An antibody Fv against a helical site on a bacterial histidine kinase

A lone phenylalanine, the only one in the target sequence, marked this largely helical site on a bacterial histidine kinase. The structures and outcomes described here were all computed, with each predicted complex judged at its interface, and none was measured.

Target: MTQQYLVGELSLILGELQAVATNEAAVRDIARLRQEAETTPPAALSHVMKRAVELTNRVCSDTLERGDVATFAREVTICAELRELGVCAGLLEEDQTSDETGLS

Starting Fv: VH: EVQLVESGPALVKPTQTLTLTCSFSGFSLSADITAVSWIRQPPGKALEWLALIFIVGDLDYITYSSSLKTRLTISKDTSKSQVVLTMTNMDPVDTATYYCARYEIDLNKFKPRIDLWGRGTLVTVSS VL: QPVLTQPPSASGTPGQRVTISCSGSSSILGRYRISWYQQVPGTAPKLLIYGNMMRSSGVPDRFSGSKSATSASLAISGLQSEDEADYYCAAAPLSDAGSEVFGGGTKLTVL

Backbone model:
């Protein structure tokens, strides 16, 4: 996976979250993180990815607390895409419980 | 151990309403965030998605196949750990194996959703 | 209505590598993660690949997935007779959160 492809995918996924999110502060934080990803060297992208996951989780949780299940369903799908990208790129660890299903 | 089992009539006459139940064991619909889909497969043909219910406690969000939405209703019964699909005005072309499938969603883990399918139930629509 | 197109059939001999394609518009494949299901006749589908390339638990590493802007692929290396089955790609459009679109399926024959 090339760095240019990874940054492009991350920006696209965050853009999808930005379009769905209804909290103005969250929208600004997403936009900032998209810009940061575009200027971040490859060695530091894991930090940006972890912050993106944390931000996305908080956006999802806030939406759920408001009872907006339709928006939440969209946001949680985007969160899953972000995590899959991070794992495929080697920037996030696989699920710590995946060993329960047992490939040694 | 988590399992899904479909139940309903094996034979339905044309114009009748089909009611299918997806029963869960090994987890509770009210415990976490769950999504359940219904998918059908006519004999020898491709899989076709029908409906989904996204469940968060007492709240839900429902989507239907655009071509079938006027005939479909999906609902939950959290006290019985069941999801129910109804399909009105059955026709012989609706003869298929009907599956329910569960998607588990966990915001606190980097674990992707686990795909879990029921065994399927064959529904034949014939006079 | 979104469409995922698969070849209706594919074949190979034991030990060969076979690739099954899944094509769609760039607006679908560029935005959505692709899953692959294996269905042995008379059984429920089984998840092979999710998130374009992640193998489900218990799936041998000879199964692999990939995706481009307009196409996704399932590859099976070291083909075995037990791989004879129907294979479906699927995508969930984000606009209707949780809905799935299935490809038409590919019947794989092991010769």
């Amino acid at each position: 996976m090339t760095q240019q492809y990874l940054v492009g995918e991350l920006s696209l996924i965050l853009g999808e979250l930005q379009a769905v999110a209804t909290n103005e502060a969250a929208v600004r934080d997403i936009a900032r993180l998209r810009q940061e990803a575009e200027t971040t060297p490859p060695a530091a992208l894991s930090h940006v990815m972890k912050r993106a996951v944390e931000l996305t989780n908080r956006v999802c949780s806030d939406t759920l607390e408001r009872g907006d299940v339709a928006t939440f369903a969209r946001e949680v799908t985007i969160c899953a895409e972000l995590r899959e990208l991070g794992v495929c790129a080697g920037l996030l660890e696989e699920d710590q419980t995946s060993d329960e299903t047992g490939l040694s | 151990e988590v399992q899904l089992v479909e139940s309903g009539p094996a034979l339905v006459k044309p114009t009748q309403t089909l009611t299918l139940t997806c029963s869960f064991s090994g987890f509770s619909l009210s415990a976490d965030i769950t999504a359940v889909s219904w998918i059908r497969q006519p004999p020898g043909k491709a899989l076709e998605w029908l409906a989904l219910i996204f469940i968060v406690g007492d709240l839900d969000y429902i989507t239907y196949s655009s071509s079938l939405k006027t005939r479909l209703t999906i609902s939950k019964d959290t006290s019985k750990s069941q999801v129910v699909l109804t399909m009105t005005n059955m026709d012989p072309v609706d003869t298929a194996t009907y599956y329910c499938a569960r998607y588990e969603i966990d915001l606190n883990k980097f674990k992707p959703r686990i795909d879990l399918w029921g065994r399927g139930t064959l529904v034949t629509v014939s006079s | 209505q979104p469409v995922l197109t698969q070849p209706p059939s594919a074949s190979g001999t034991p030990g060969q590598r076979v690739t099954i394609s899944c094509s769609g518009s760039s607006s679908i494949l560029g935005r959505y993660r692709i899953s692959w299901y294996q269905q042995v006749p008379g059984t429920a589908p089984k998840l092979l690949i999710y998130g374009n390339m992640m193998r489900s638990s218990g799936v041998p590493d000879r199964f692999s997935g990939s995706k481009s802007a307009t196409s996704a692929s399932l590859a099976i290396s070291g083909l075995q007779s037990e791989d004879e089955a129907d294979y479906y790609c699927a995508a969930a459009p984000l606009s209707d959160a949780g809905s799935e679109v299935f490809g038409g399926g590919t019947k794989l024959t092991v010769l």

Residues are numbered sequentially along each chain, with H: and L: marking the antibody's heavy and light chains and no prefix marking the target. At the start, heavy-chain loops covered Val69, Phe72 and Val76, while light-chain arginines paired with Glu9 and Glu16. Each variant was made from, and compared with, the best design so far, called the reference.

The first variant combined H:lysine 109 to leucine with L:arginine 33 to isoleucine. The lysine, in CDR-H3, had grazed Arg83, Asp95 and Thr97; the arginine, in CDR-L1, had formed a salt bridge with Glu9 and lain against Glu81. Predicted binding was far weaker than that of the reference. No reliable pose emerged. Removing positive charge beside acidic residues was a plausible cause, though neither substitution was tested alone.

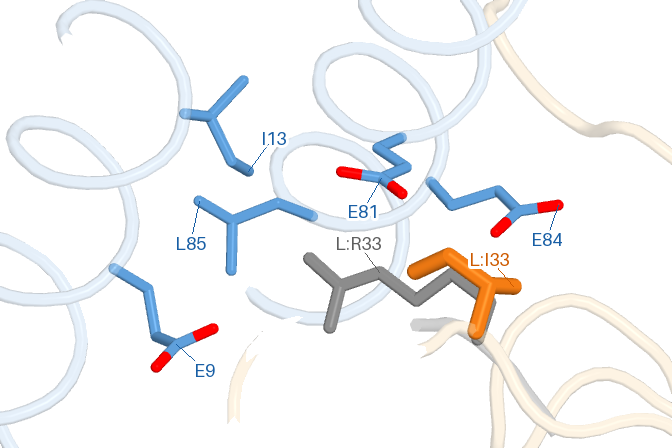
L:arginine 33 to isoleucine, overlaid on the earlier pose near Glu9 and Glu81, with the old side chain gray, the new one orange and target residues blue. These views use one predicted model apiece and draw its polar contacts as dashes; only those that persist from model to model count as bonds in the text.

Next, H:tyrosine 61 to leucine accompanied L:arginine 33 to lysine. The CDR-H2 tyrosine had covered Val69 and Ala70, and the arginine had met Glu9 and Glu81. Modelled recognition of the target was poorer. Lysine kept the Glu9 salt bridge but missed Glu81, leucine retained only Ala70, and L:Arg31 lost its bridge to Glu16. Either shorter side chain may have lacked the necessary reach.

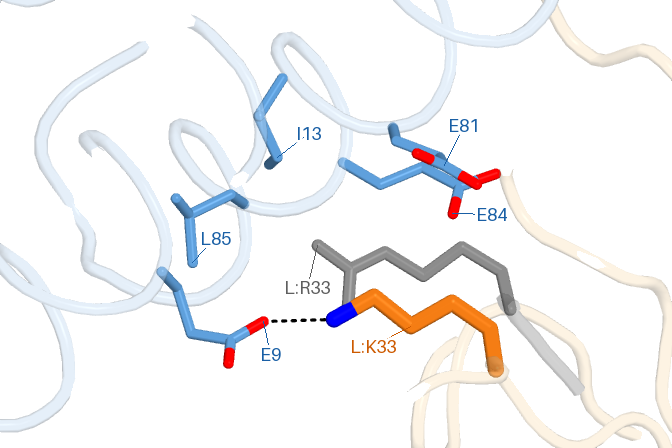
L:arginine 33 to lysine, with Glu9, Glu81 and Glu84.

L:leucine 94 to proline altered a CDR-L3 residue resting against Glu16. The substitution left predicted binding about as it was, and the reference stood. Proline still met Glu16. A new backbone hydrogen bond between H:Phe110 and Asp95 perhaps offset the loss of the salt bridge from L:Arg31 to Glu16.

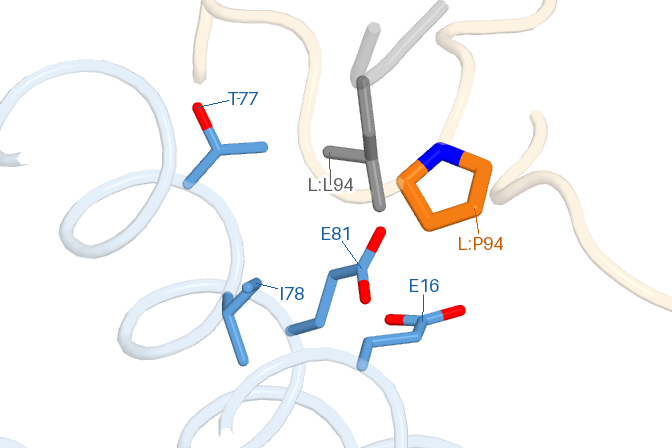
L:leucine 94 to proline, with Glu16, Ile78 and Glu81.

H:isoleucine 33 to lysine was paired with L:glycine 30 to alanine. The CDR-H1 isoleucine had lain on Phe72, while the glycine had brushed Leu12. This binder was predicted to underperform the reference. The new residues kept the same partners, so contacts alone did not explain the result, although a charge beside a hydrophobic ring may have been costly.

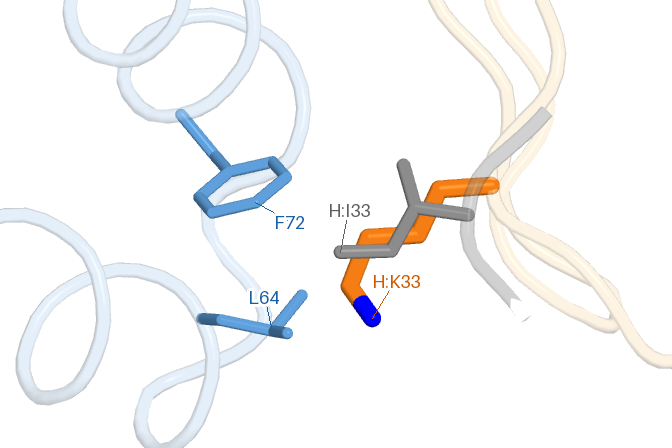
H:isoleucine 33 to lysine, with Leu64 and Phe72.

Another variant joined L:methionine 54 to phenylalanine with L:alanine 97 to leucine. The CDR-L2 methionine had contacted Cys88, and the CDR-L3 alanine Ala73. Computed affinity was higher, and this design became the reference. The pose shifted: phenylalanine covered Glu84 and Cys88, leucine skimmed Thr77, L:Ser95 reached Ile78, and L:Met53 left Cys88. The broad ring may have fitted the helix surface better, but the pair shared the credit.

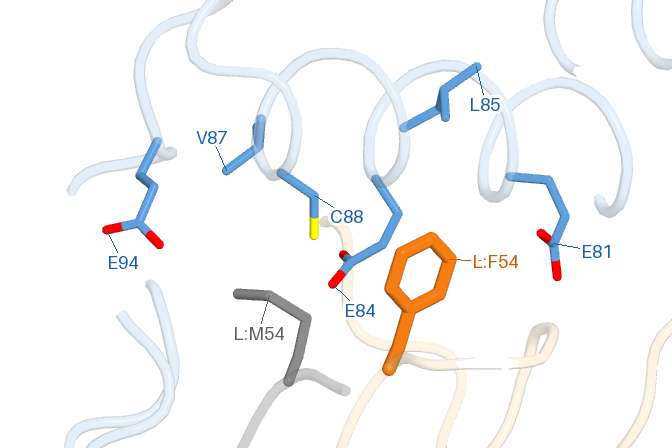
L:methionine 54 to phenylalanine, with Glu84, Leu85 and Cys88.

L:leucine 97 to glycine then removed the side chain that skimmed Thr77. Predicted binding was much weaker. Glycine made no lasting contact, and the pose moved again. Although the heavy chain gained packing, L:Arg33 lost its salt bridges to Glu9 and Glu81. The flexibility of glycine probably unsettled a loop that helped seat the light chain.

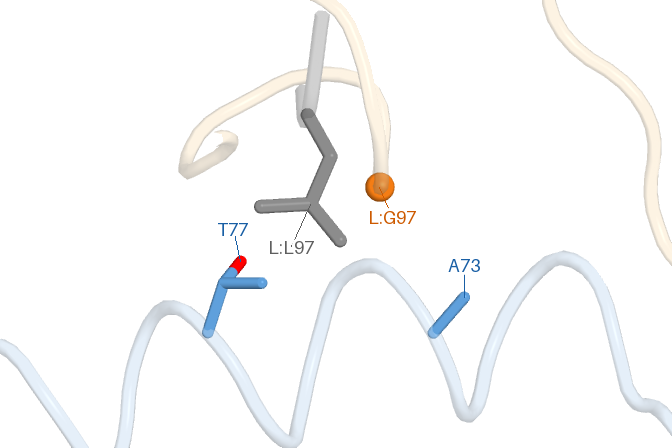
L:leucine 97 to glycine, with Ala73 and Thr77.

L:phenylalanine 54 to serine, at the contact with Glu84 and Cys88, came with L:leucine 97 to isoleucine, beside Thr77. Recognition was predicted to be poorer than in the reference. Isoleucine settled against Thr77 and L:Met53 returned to Cys88, but serine scarcely reached the ring's former partners and L:Arg33 parted from Glu9. Loss of the aromatic surface was a likely contributor.

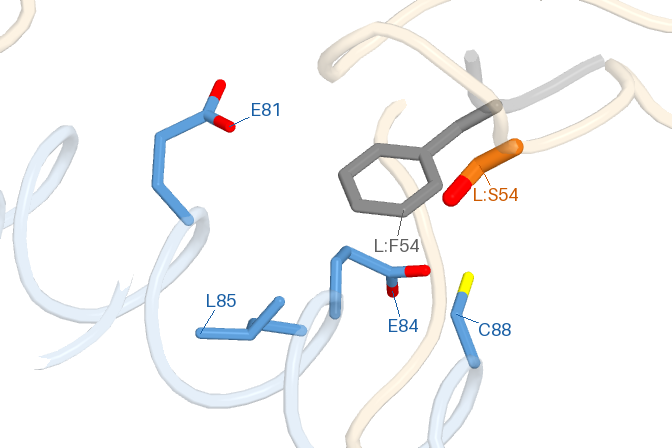
L:phenylalanine 54 to serine, with Glu84, Leu85 and Cys88.

H:phenylalanine 110 to asparagine replaced a CDR-H3 ring that, in the current pose, rested on Ala80. The substitution boosted predicted binding and was carried into a new reference. Asparagine hydrogen-bonded to Arg83 and the Glu93 backbone and packed against Val87 and Leu92, while its own backbone bonded to Asp95. Heavy-chain packing also grew at Leu64, Val69 and Val76. A compact amide, able to donate and accept hydrogen bonds, apparently suited this junction of helix and loop.

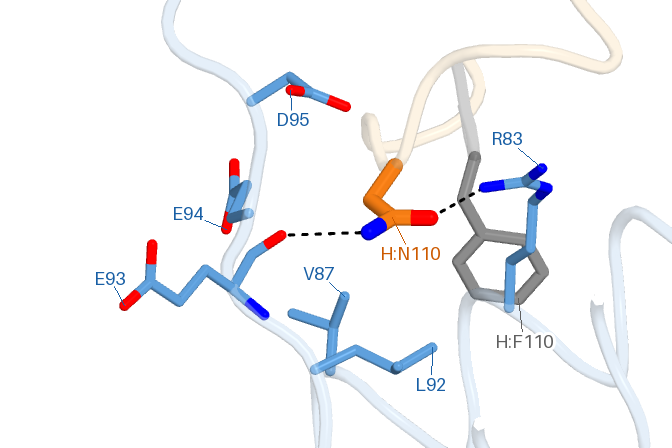
H:phenylalanine 110 to asparagine, with the old binder overlaid on the new pose near Arg83, Glu93 and Asp95.

H:tyrosine 103 to tryptophan was combined with L:leucine 94 to tyrosine. H:Tyr103 had only grazed Thr77, whereas the leucine now nestled among Ile13, Glu16, Ile78 and Glu81, its backbone bonded to Thr77. The binder underperformed the reference in the prediction. Tryptophan reached Ala80, but the new tyrosine met only Leu12 and Glu16, and L:Arg33 lost its Glu9 bridge. The ring may have been too large for the leucine's niche.

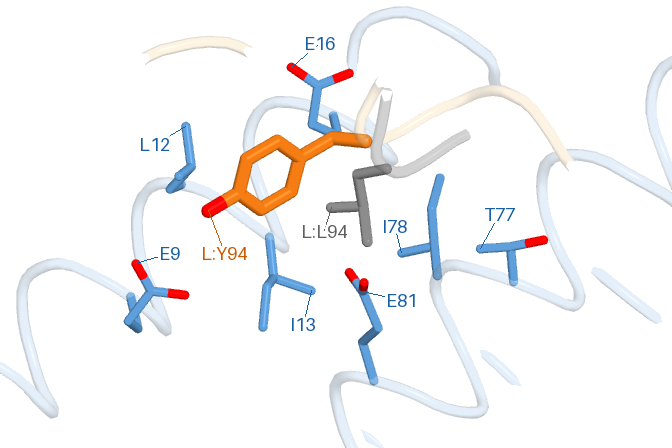
L:leucine 94 to tyrosine, with Ile13, Glu16 and Ile78.

H:isoleucine 114 to threonine changed a residue with no stable target contact, while L:leucine 97 to valine changed one now packed against Thr77. Expected affinity was about the same, and the reference was retained. Threonine stayed clear of the target, and valine met Ala73 and Arg74 instead. Given the glycine result, position 97 seemed to need some side chain but to tolerate different aliphatic shapes.

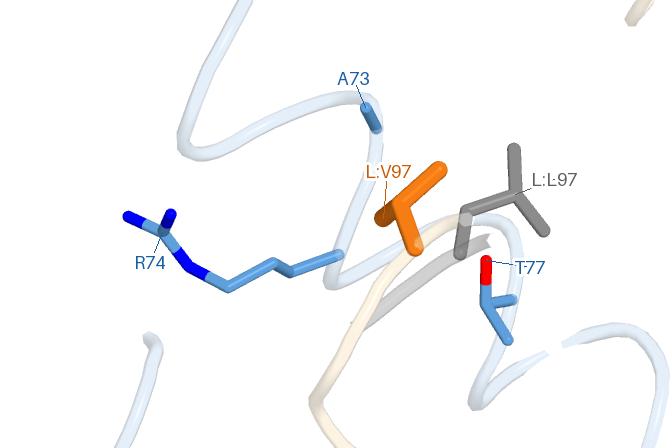
L:leucine 97 to valine, with Ala73, Arg74 and Thr77.

H:asparagine 108 to glutamate concerned a CDR-H3 residue in light contact with Asn57, Arg83 and Asp95. Modelled binding was far weaker than that of the reference. Glutamate retained only a glancing contact with Asp95. So small a change in contacts hardly explained the drop, but repulsion from the acidic loop spanning Glu93 to Asp95 could have.

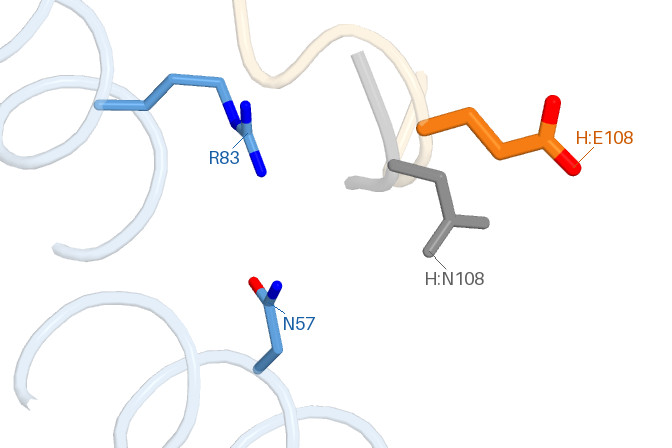
H:asparagine 108 to glutamate, with Asn57 and Arg83.

H:aspartate 60 to tyrosine, at the fringe of Val69, was paired with H:asparagine 110 to glutamine, within the hydrogen bonds to Arg83, Glu93 and Asp95. Predicted recognition was much poorer. Tyrosine remained peripheral, while glutamine only brushed the asparagine's partners and lost those bonds. Its extra methylene probably misplaced the amide, though a cost from the tyrosine could not be excluded.

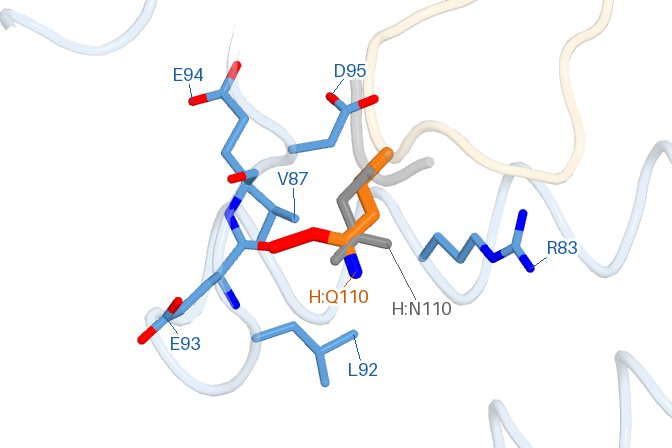
H:asparagine 110 to glutamine, with Arg83, Glu93 and Asp95.

H:lysine 109 to serine and L:phenylalanine 54 to asparagine replaced residues lying, respectively, against Asp95 and across Glu84, Leu85 and Cys88. Together they sharply reduced predicted binding. The Fv adopted a different pose, with serine just reaching Ala80 and asparagine holding no steady contact. Losing the charge, the ring or both may have freed it to move.

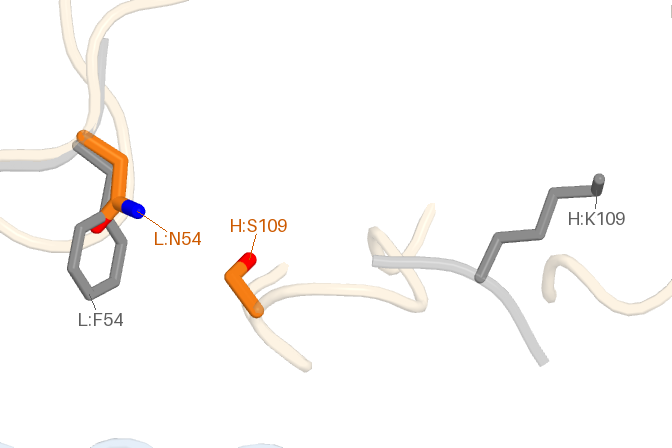
L:phenylalanine 54 to asparagine and H:lysine 109 to serine, with the old binder overlaid on the new pose.

H:proline 112 to leucine altered a CDR-H3 residue that lay against Glu94. Computed affinity was far lower. Leucine met Thr77 and Ala80 instead, and although H:Asn110 gained packing on Arg83, H:Val56 lost Leu64, H:Ile105 lost Val76 and H:Leu107 lost Cys79. Proline's rigid backbone had probably held the loop in a shape that supported these contacts.

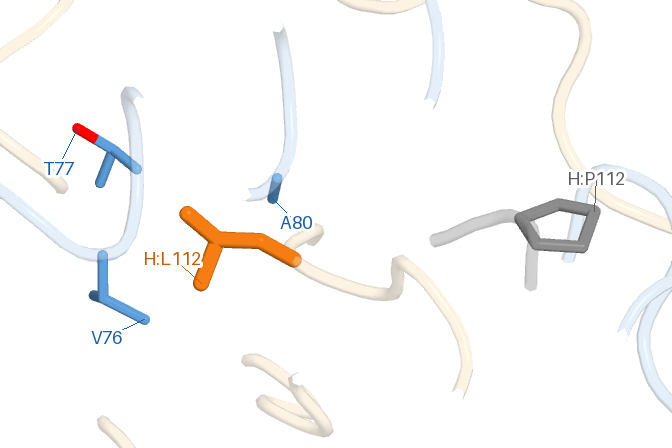
H:proline 112 to leucine, with the old binder overlaid on the new pose near Val76, Thr77 and Ala80.

The best design overall carried L:Phe54, L:Leu97 and H:Asn110. It had a confidently modelled interface and was predicted to bind far better than the starting Fv.

Final Fv: VH: EVQLVESGPALVKPTQTLTLTCSFSGFSLSADITAVSWIRQPPGKALEWLALIFIVGDLDYITYSSSLKTRLTISKDTSKSQVVLTMTNMDPVDTATYYCARYEIDLNKNKPRIDLWGRGTLVTVSS VL: QPVLTQPPSASGTPGQRVTISCSGSSSILGRYRISWYQQVPGTAPKLLIYGNMFRSSGVPDRFSGSKSATSASLAISGLQSEDEADYYCAAAPLSDLGSEVFGGGTKLTVL

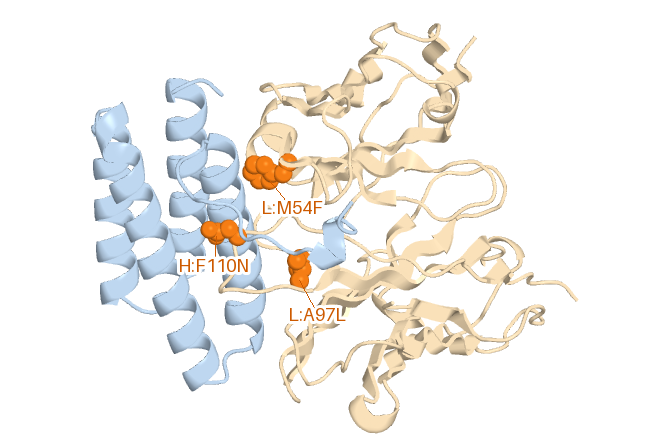
The final complex, with the target pale blue, the binder pale orange and side chains differing from the start as orange spheres.

Against this target, the predictions favored hydrophobic cover for Val69, Phe72 and Val76, supplied by H:Ile33, H:Phe54, H:Tyr61 and H:Leu107. At Arg83 and the adjoining acidic loop, they favored the short amide of H:Asn110, with proline at H:112 and, less certainly, lysine at H:109. In the light chain, they favored arginine at L:33 for Glu9 and Glu81, an aromatic ring at L:54 over Glu84, Leu85 and Cys88, leucine at L:94 between Ile13 and Ile78, and an aliphatic side chain at L:97.

Single substitutions argued most clearly against glycine at L:97, glutamate at H:108 and leucine at H:112. Paired substitutions gave more tentative grounds for avoiding a charge beside Phe72, a longer amide at H:110, a small polar residue at L:54, a bulky ring at L:94 and loss of positive charge facing the target's acidic residues.